Student: A methionine on a target strand touches all three CDR loops of the starting nanobody. The target is a nuclear transport factor 2 family protein.

Target sequence: MNINEIAEKLAAYCREGNWSGAQEALYAENAVSLEPAGAPNERTEGLEAIKKKGEDFDKMIEKVHSVKISEPLVADRFFTLTTFMEADFIGMGKITMEEVCVYEVADGKIVKEQFFYTPAPQG

Starting nanobody: QVQLQESGGGLVQPGGSLRLSCAASGSIFSINAMGWYRQAPGKQREPVAISAEGREPEYAEPVKGRFTISRDNAQNKVYLQMNSLKPEDTAVYYCWLAFLPRITQSWGQGTQVTVSS

In silico complex, binder last:
């Protein structure tokens, strides 16, 4: 599967809210997930750990209001998209999140995902 | 990595009180939400009290009026004052932290609370 096909499939999975399906179909077993530098879960290694992180996130959702996924942009072995989500979260109310996602592809699989966003300000 | 350490659990008689503490270390980011979950034998882990920035604390129905969550943001600590304890409150209590917007979560190892005659 070439990178253009992977990017289009990932975007389609995300538009359906099916991140777990994307991970099963498109990720390498040794894939790495990166949050912004200094974040408590800055680096997550391995597909099983990435799936666990996604499951923990999903358990916090009470109601999804909106999901918007950009078209992918591809260059070399990388592709990017933006995501927008608005949802109610247990004990935290309605949260709006927006991020740039960058993916690296090797040997027909996603081997790295990296997320870019501004951490929420202190109260 | 963020490390969470709970303390204050133990054995107490019905009607008694306990105060749980949790200290977070190793984080250079502000913690956006802090709280407590519990897991009773044979049950799923469930939220007990959650304190998020800009919101009033939220409590599970069985503990409303008896439990109070509080935070010390300067020291990255969260507390759970548990009053009028009942045998039904017996569980392992877990400290929980979240960082927004991605809901990056950290969990403590848990502290046992046992309410028995």
């Amino acid at each position: 599967m070439n990178i253009n096909e992977i990017a289009e499939k990932l975007a389609a999975y995300c538009r359906e809210g099916n991140w777990s399906g994307a991970q099963e179909a498109l990720y390498a077993e040794n894939a790495v997930s990166l949050e912004p530098a200094g974040a408590p879960n800055e680096r997550t290694e391995g597909l099983e750990a990435i799936k666990k992180k996604g499951e923990d996130f999903d358990k916090m959702i009470e109601k999804v209001h909106s999901v918007k996924i950009s078209e992918p942009l591809v260059a070399d072995r990388f592709f990017t998209l933006t995501t927008f989500m608005e949802a109610d979260f247990i004990g935290m109310g309605k949260i709006t999140m927006e991020e740039v996602c960058v993916y690296e592809v090797a040997d027909g699989k996603i081997v790295k995902e990296q997320f870019f966003y501004t951490p929420a300000p202190q109260g | 990595q963020v490390q969470l350490q709970e303390s204050g659990g133990g054995l107490v008689q019905p009607g008694g009180s306990l105060r749980l503490s949790c200290a977070a270390s190793g984080s250079i980011f502000s913690i956006n939400a802090m709280g407590w979950y519990r897991q009773a034998p044979g049950k799923q882990r469930e939220p007990v009290a959650i304190s998020a920035e800009g919101r009033e604390p939220e409590y599970a129905e069985p503990v409303k009026g008896r439990f109070t969550i509080s935070r010390d943001n300067a020291q990255n600590k969260v507390y759970l004052q548990m009053n009028s304890l009942k045998p039904e409150d017996t569980a392992v209590y877990y400290c929980w932290l979240a960082f927004l917007p991605r809901i990056t979560q950290s969990w403590g190892q848990g502290t046992q609370v046992t309410v028995s005659s």

How should I read the trials?

Tutor: That methionine is target M92, with numbering sequential along each chain rather than by antibody convention. All structures and binding effects here are computed, not measured. Each trial mutates the reference, the best binder so far.

Student: In CDR3, binder F99 rests on target P40. Would you expect F99L to destabilise the complex?

Tutor: Yes, it is likely destabilised, and no reliable pose emerges. Leucine may fit that proline less well here.

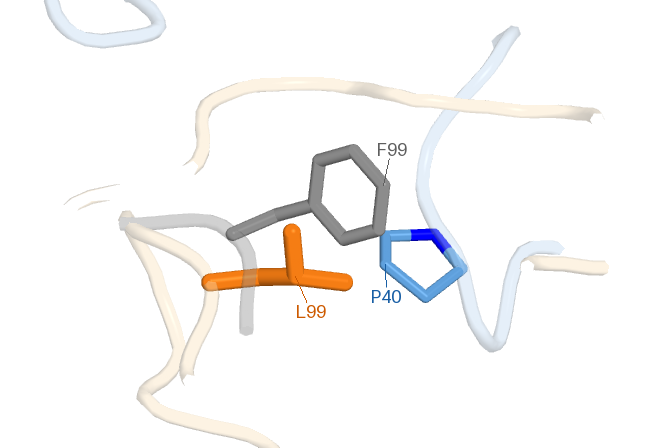
F99L is shown beside target P40, with the old side chain gray, the new one orange and target residues blue. Here and below, any dashes link polar atoms that lie close in one sampled model; a bond that most other predictions lack is treated as absent in the text.

Student: Binder E58 touches target G91, L100 touches target I95, and S106 has no steady partner. Is E58I/L100W/S106P likely to hurt the interaction?

Tutor: Yes, it likely hurts. The pose is uncertain, though tryptophan's bulk or proline's rigidity could distort CDR3.

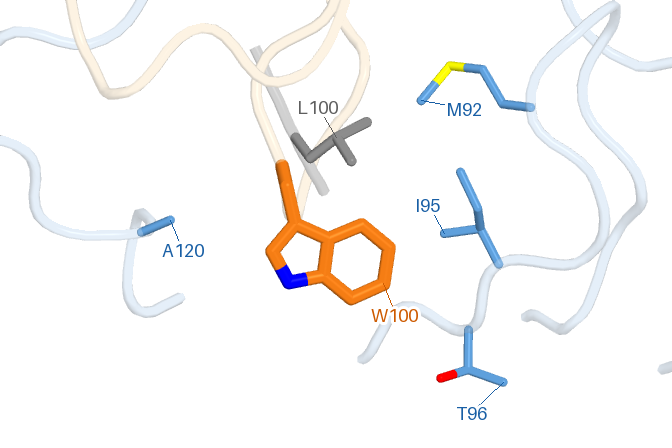
L100W is shown with target M92 and I95.

Student: Binder A98 meets target M92; I103 meets target F57, M60, F89 and M92; T104 meets target P40 and N41. Does A98V/I103A/T104V reduce affinity?

Tutor: No, it raises predicted affinity and becomes the reference. V98 adds target M60, A103 gives up only M92, and V104 keeps threonine's partners. Redistributing nonpolar bulk may suit this greasy surface, but no mutation is isolated.

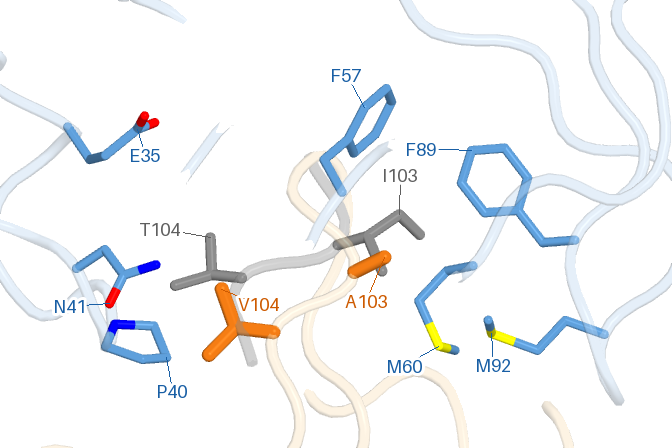
I103A/T104V is shown with target P40, N41, F57, M60, F89 and M92.

Student: Binder F29 lies against the target loops around G38 and P119, V98 against target M60 and M92, and R102 forms salt bridges with target E35 and E99. Any binding benefit from F29Y/V98F/R102T?

Tutor: None. It's a large predicted liability, with no dependable pose. Threonine cannot replace the salt bridges, and either new ring might crowd its neighbours.

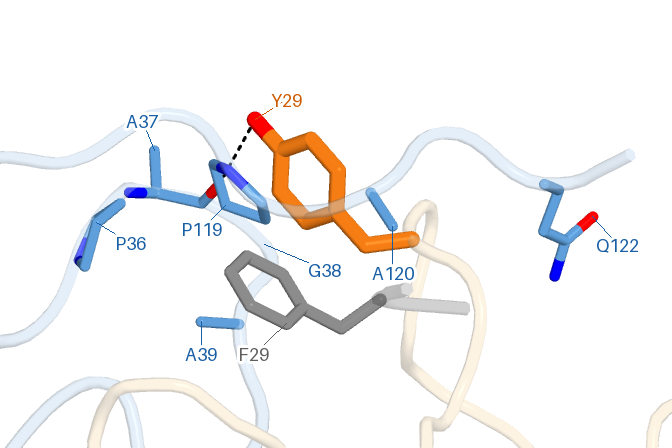
F29Y is shown with target P36, G38, A39 and P119.

Student: Binder E58, in CDR2, now lacks a steady contact. Does E58R outperform the reference at binding?

Tutor: No, it is predicted to underperform badly. The pose is unresolved, and the contacts don't explain the loss.

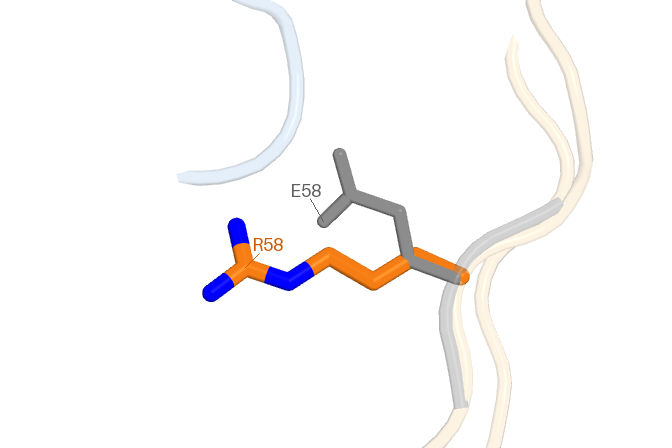
E58R is laid onto the earlier design's pose, with no target residue close enough to draw.

Student: Binder S30 hydrogen-bonds to target A120's backbone, A103 touches target F57, M60 and F89, and Q105 also touches M60. Would you expect S30T/A103Q/Q105G to destabilise the complex?

Tutor: Yes, it is likely much less stable. No clear pose emerges, but polar glutamine may sit poorly in that hydrophobic patch, and glycine may loosen CDR3.

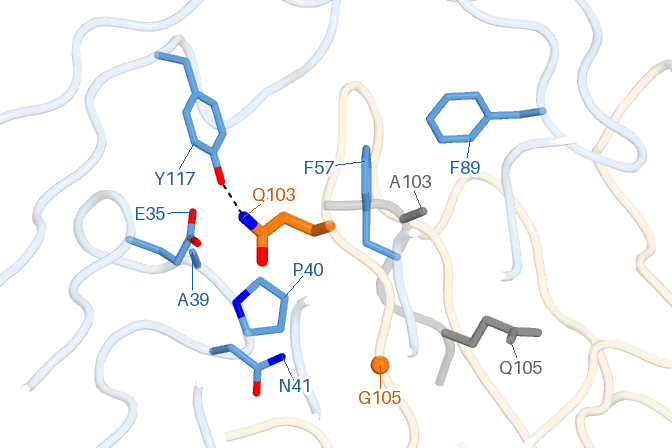
A103Q/Q105G is shown with target P40, N41, F57 and F89.

Student: Binder F29 spans the target loops, sharing target P40 with binder F99 and V104. Is F29S/F99Q/V104S likely to hurt the interaction?

Tutor: Yes, it likely hurts greatly, leaving the binder's placement uncertain. Together, these polar replacements may remove too much nonpolar packing.

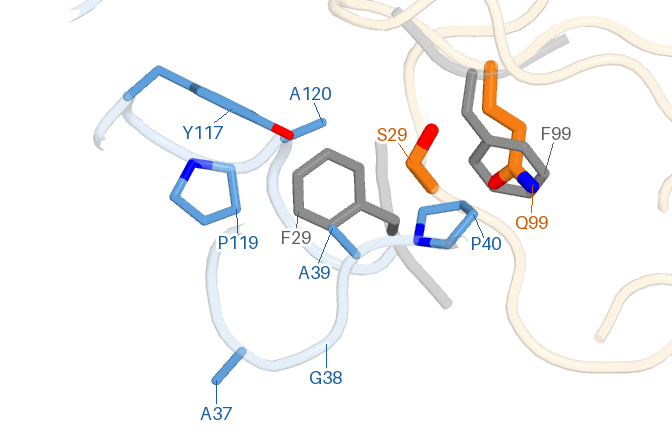
F29S/F99Q is shown with target G38, P40, Y117 and P119.

Student: In CDR1, S27 and S30 hydrogen-bond to the target backbone at G38 and A120 respectively, while I31 grazes target Q122. Does S27G/S30T/I31L reduce affinity?

Tutor: Yes, predicted affinity falls. Both bonds disappear, L31 has no steady partner, and F29 loses target G38, A39 and Y117. Gains such as a backbone bond from binder I28 to target G38 apparently cannot compensate.

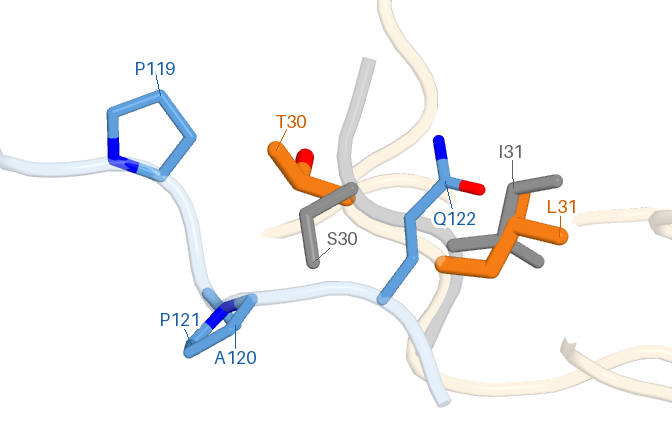
S30T/I31L is shown with target P119, A120 and Q122.

Student: Binder E58 still has no steady partner, F99 touches target P40, and Q105 touches target M60. Any binding benefit from E58R/F99Q/Q105E?

Tutor: Yes, a large predicted benefit, making this the reference. The mutated positions' contacts are unchanged, while binder F29 trades target P40 for T118, which hardly explains the gain. E58R alone was harmful, so its effect may depend on the accompanying mutations, or they may outweigh it.

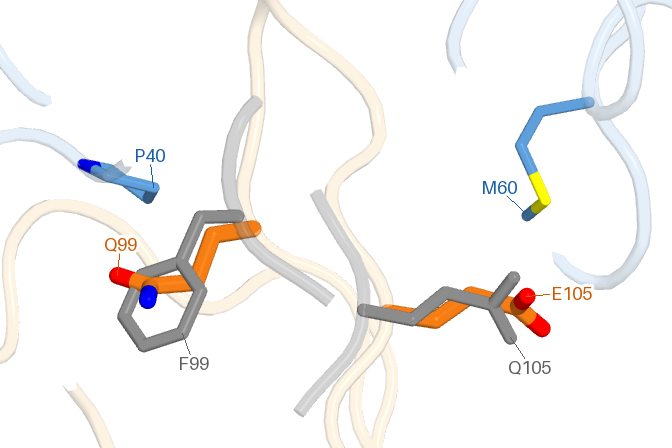
F99Q/Q105E is shown with target P40 and M60.

Student: Binder R55 touches target M92, L100 touches target M92 and I95, and V104 touches target P40. Does R55K/L100H/V104P outperform the reference?

Tutor: No, its modelled binding is far weaker, without a trustworthy pose. Histidine may be too polar there, and proline could bend CDR3 unfavorably.

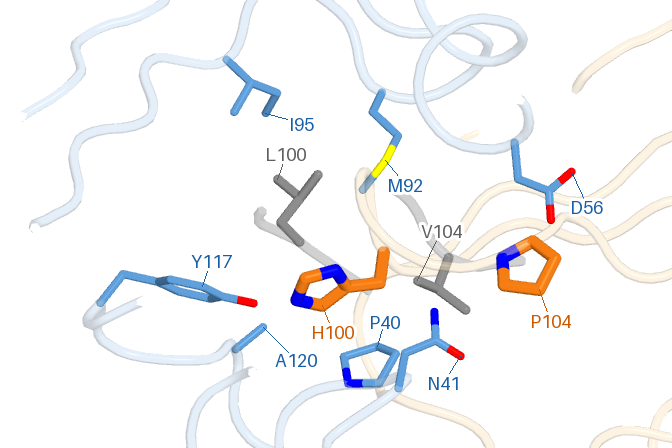
L100H/V104P is shown with target P40, M92 and I95.

Student: Binder R102 pairs with target E35 and E99, A103 meets target F57, M60 and F89, and V104 meets target P40. Would you expect R102Y/A103L/V104S to destabilise the complex?

Tutor: Yes, likely severely. The geometry is uncertain, but lost charge pairing is a plausible cause, perhaps alongside crowding by leucine.

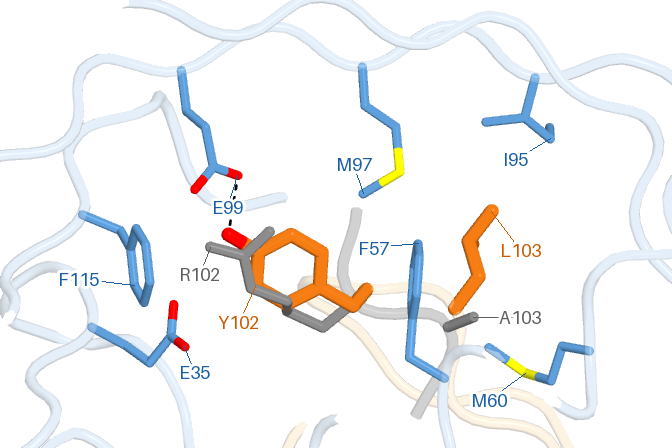
R102Y/A103L is shown with target E35, F57, M60, E99 and F115.

Student: Binder F29 spans the target loops, S30 bonds to target A120, and V104 rests on target P40. Is F29W/S30N/V104S likely to hurt the interaction?

Tutor: Yes, it likely hurts a great deal. W29 still reaches both loops and S104 still meets P40, but N30 bonds to target Q122 instead, and binder R102 approaches positively charged target K53. The exchanged bond and charge repulsion may contribute.

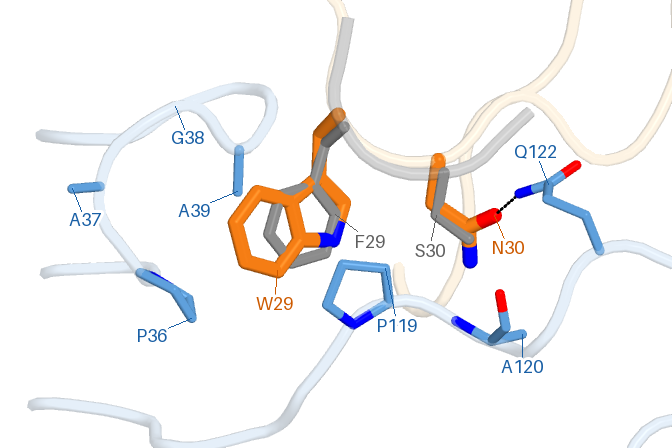
F29W/S30N is shown with target G38, P119, A120 and Q122.

Student: Binder L100 lies against target M92 and I95. Does L100I reduce affinity?

Tutor: No, it raises predicted affinity and becomes the reference. I100 keeps M92 but loses I95, so contacts don't explain the gain. Branching nearer the backbone might steady CDR3.

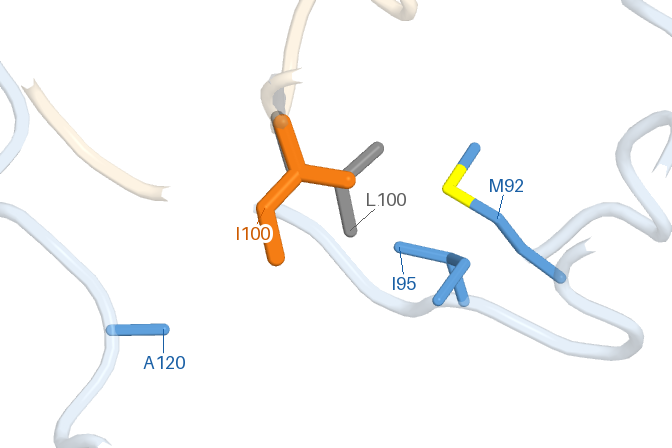
L100I is shown with target M92, I95 and A120.

Student: Binder S27 and S30 bond to target G38 and A120, while A52 brushes target G91 and M92. Any binding benefit from S27H/S30P/A52P?

Tutor: None. It's a major predicted liability. H27 has no steady partner, P30 rests on target A120 and P121, and P52 remains marginal. Losing both serine bonds may unseat CDR1, since F29 also loses target P36, G38 and T118.

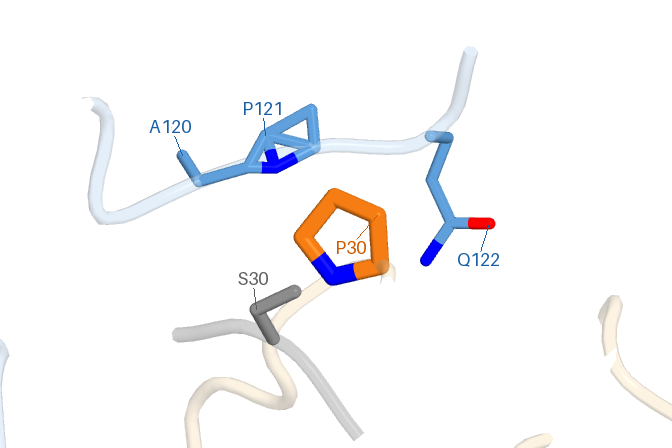
S30P is shown with target A120, P121 and Q122, with the old binder laid onto the new pose.

Student: Binder I28 skims target G38, F29 spans the target loops, and V98 meets target M60 and M92. Does I28T/F29S/V98R outperform the reference?

Tutor: No, it is expected to bind far worse, and its placement is unclear. Removing the ring and putting a charge against methionines could both be costly.

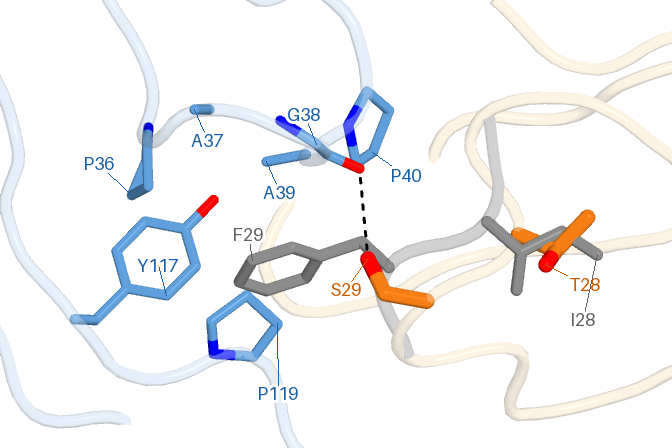
I28T/F29S is shown with target P36, G38, Y117 and P119.

Student: Binder R58 now bonds to target G91's backbone, P101 touches target M97 and Y117, and A103 touches target M60 and F89. Would you expect R58I/P101F/A103P to destabilise the complex?

Tutor: Yes, likely by a wide margin, with no settled pose. Isoleucine's side chain cannot make that bond, and relocating proline may reshape CDR3.

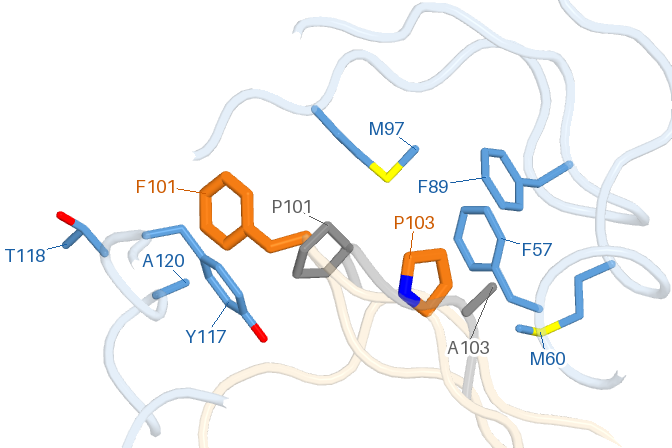
P101F/A103P is shown with target M60, F89, M97 and Y117.

Student: Binder F29 spans the target loops, S30 bonds to target A120, and I31's backbone bonds to target Q122. Is F29V/S30G/I31L likely to hurt the interaction?

Tutor: Yes, it likely hurts severely. V29 retains only target G38, G30 just grazes target A120, and L31 meets target M92. CDR1 seems to lose its hold on the loop around target P119.

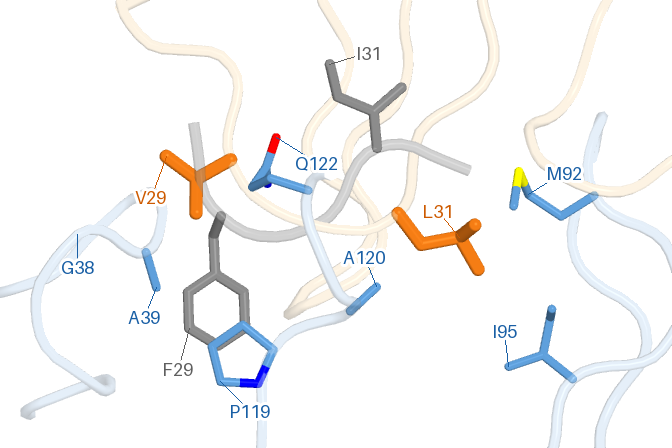
F29V/I31L is shown with target G38, M92, P119 and Q122.

Student: Binder F29 touches target P36, G38, A39, Y117, T118 and P119. Does F29L alone reduce affinity?

Tutor: Yes, predicted affinity drops sharply. L29 keeps only P119, which binder S30 loses. Hydrophobicity alone seems insufficient; phenylalanine's flat shape probably helps it bridge both loops.

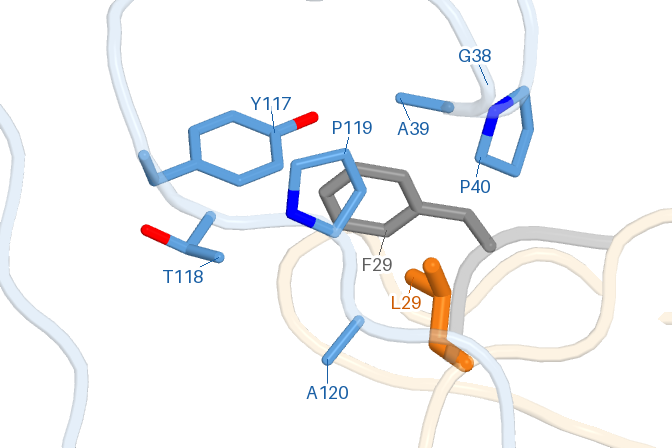
F29L is shown with target G38, A39, Y117, T118 and P119.

Student: Binder S27 bonds to target G38, F29 bridges those loops, and R55 touches target G93. Any binding benefit from S27T/F29E/R55K?

Tutor: None. It's a large predicted liability, without a credible pose. Burying glutamate in the ring's place is a plausible cause, though not isolated.

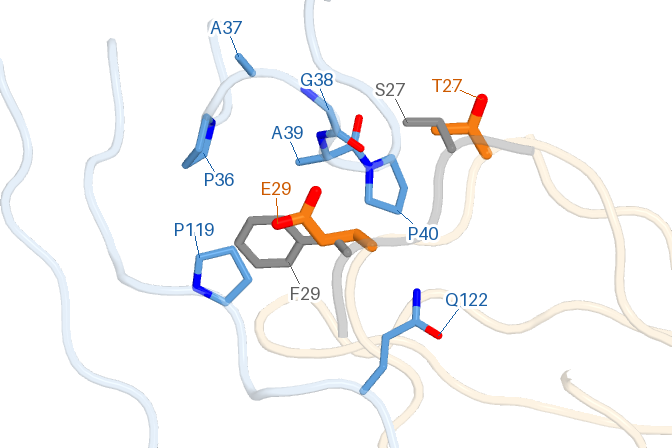
S27T/F29E is shown with target P36, G38, A39 and P119.

Student: Which design is best overall?

Tutor: The one carrying E58R/A98V/F99Q/L100I/I103A/T104V/Q105E, predicted to bind far better than the start.

Final nanobody: QVQLQESGGGLVQPGGSLRLSCAASGSIFSINAMGWYRQAPGKQREPVAISAEGREPRYAEPVKGRFTISRDNAQNKVYLQMNSLKPEDTAVYYCWLVQIPRAVESWGQGTQVTVSS

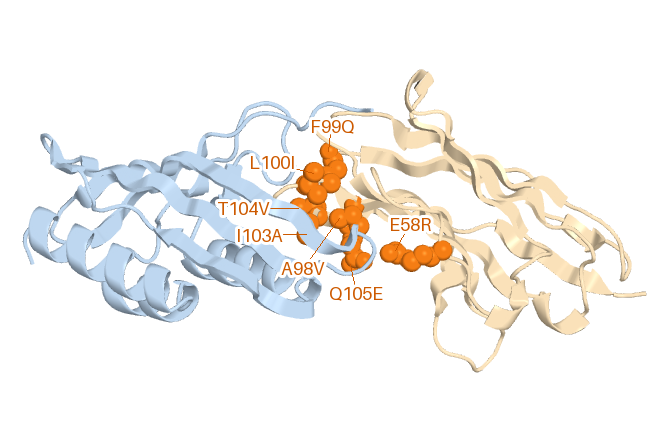
The final complex shows the target in pale blue and the binder in pale orange, with side chains that differ from the start as orange spheres.

Student: What does this target want from a binder?

Tutor: In CDR1, the predictions favor phenylalanine at 29 to bridge the target loops, flanked by S27 and S30 bonding to their backbones. In CDR3, they favor compact nonpolar V98, I100 and A103 against the patch of target M60, F89 and M92, with V104 on target P40 and positive R102 at target E35 and E99. Binder R58, Q99 and E105 are supported only as a group.

Single mutations give the firmest predicted preferences: phenylalanine over leucine at 29, and isoleucine over leucine at 100. More tentatively, the combined mutations argue against losing the serine bonds or salt bridges, introducing prolines into the binder's loops, or pushing bulky or polar side chains into the hydrophobic patch.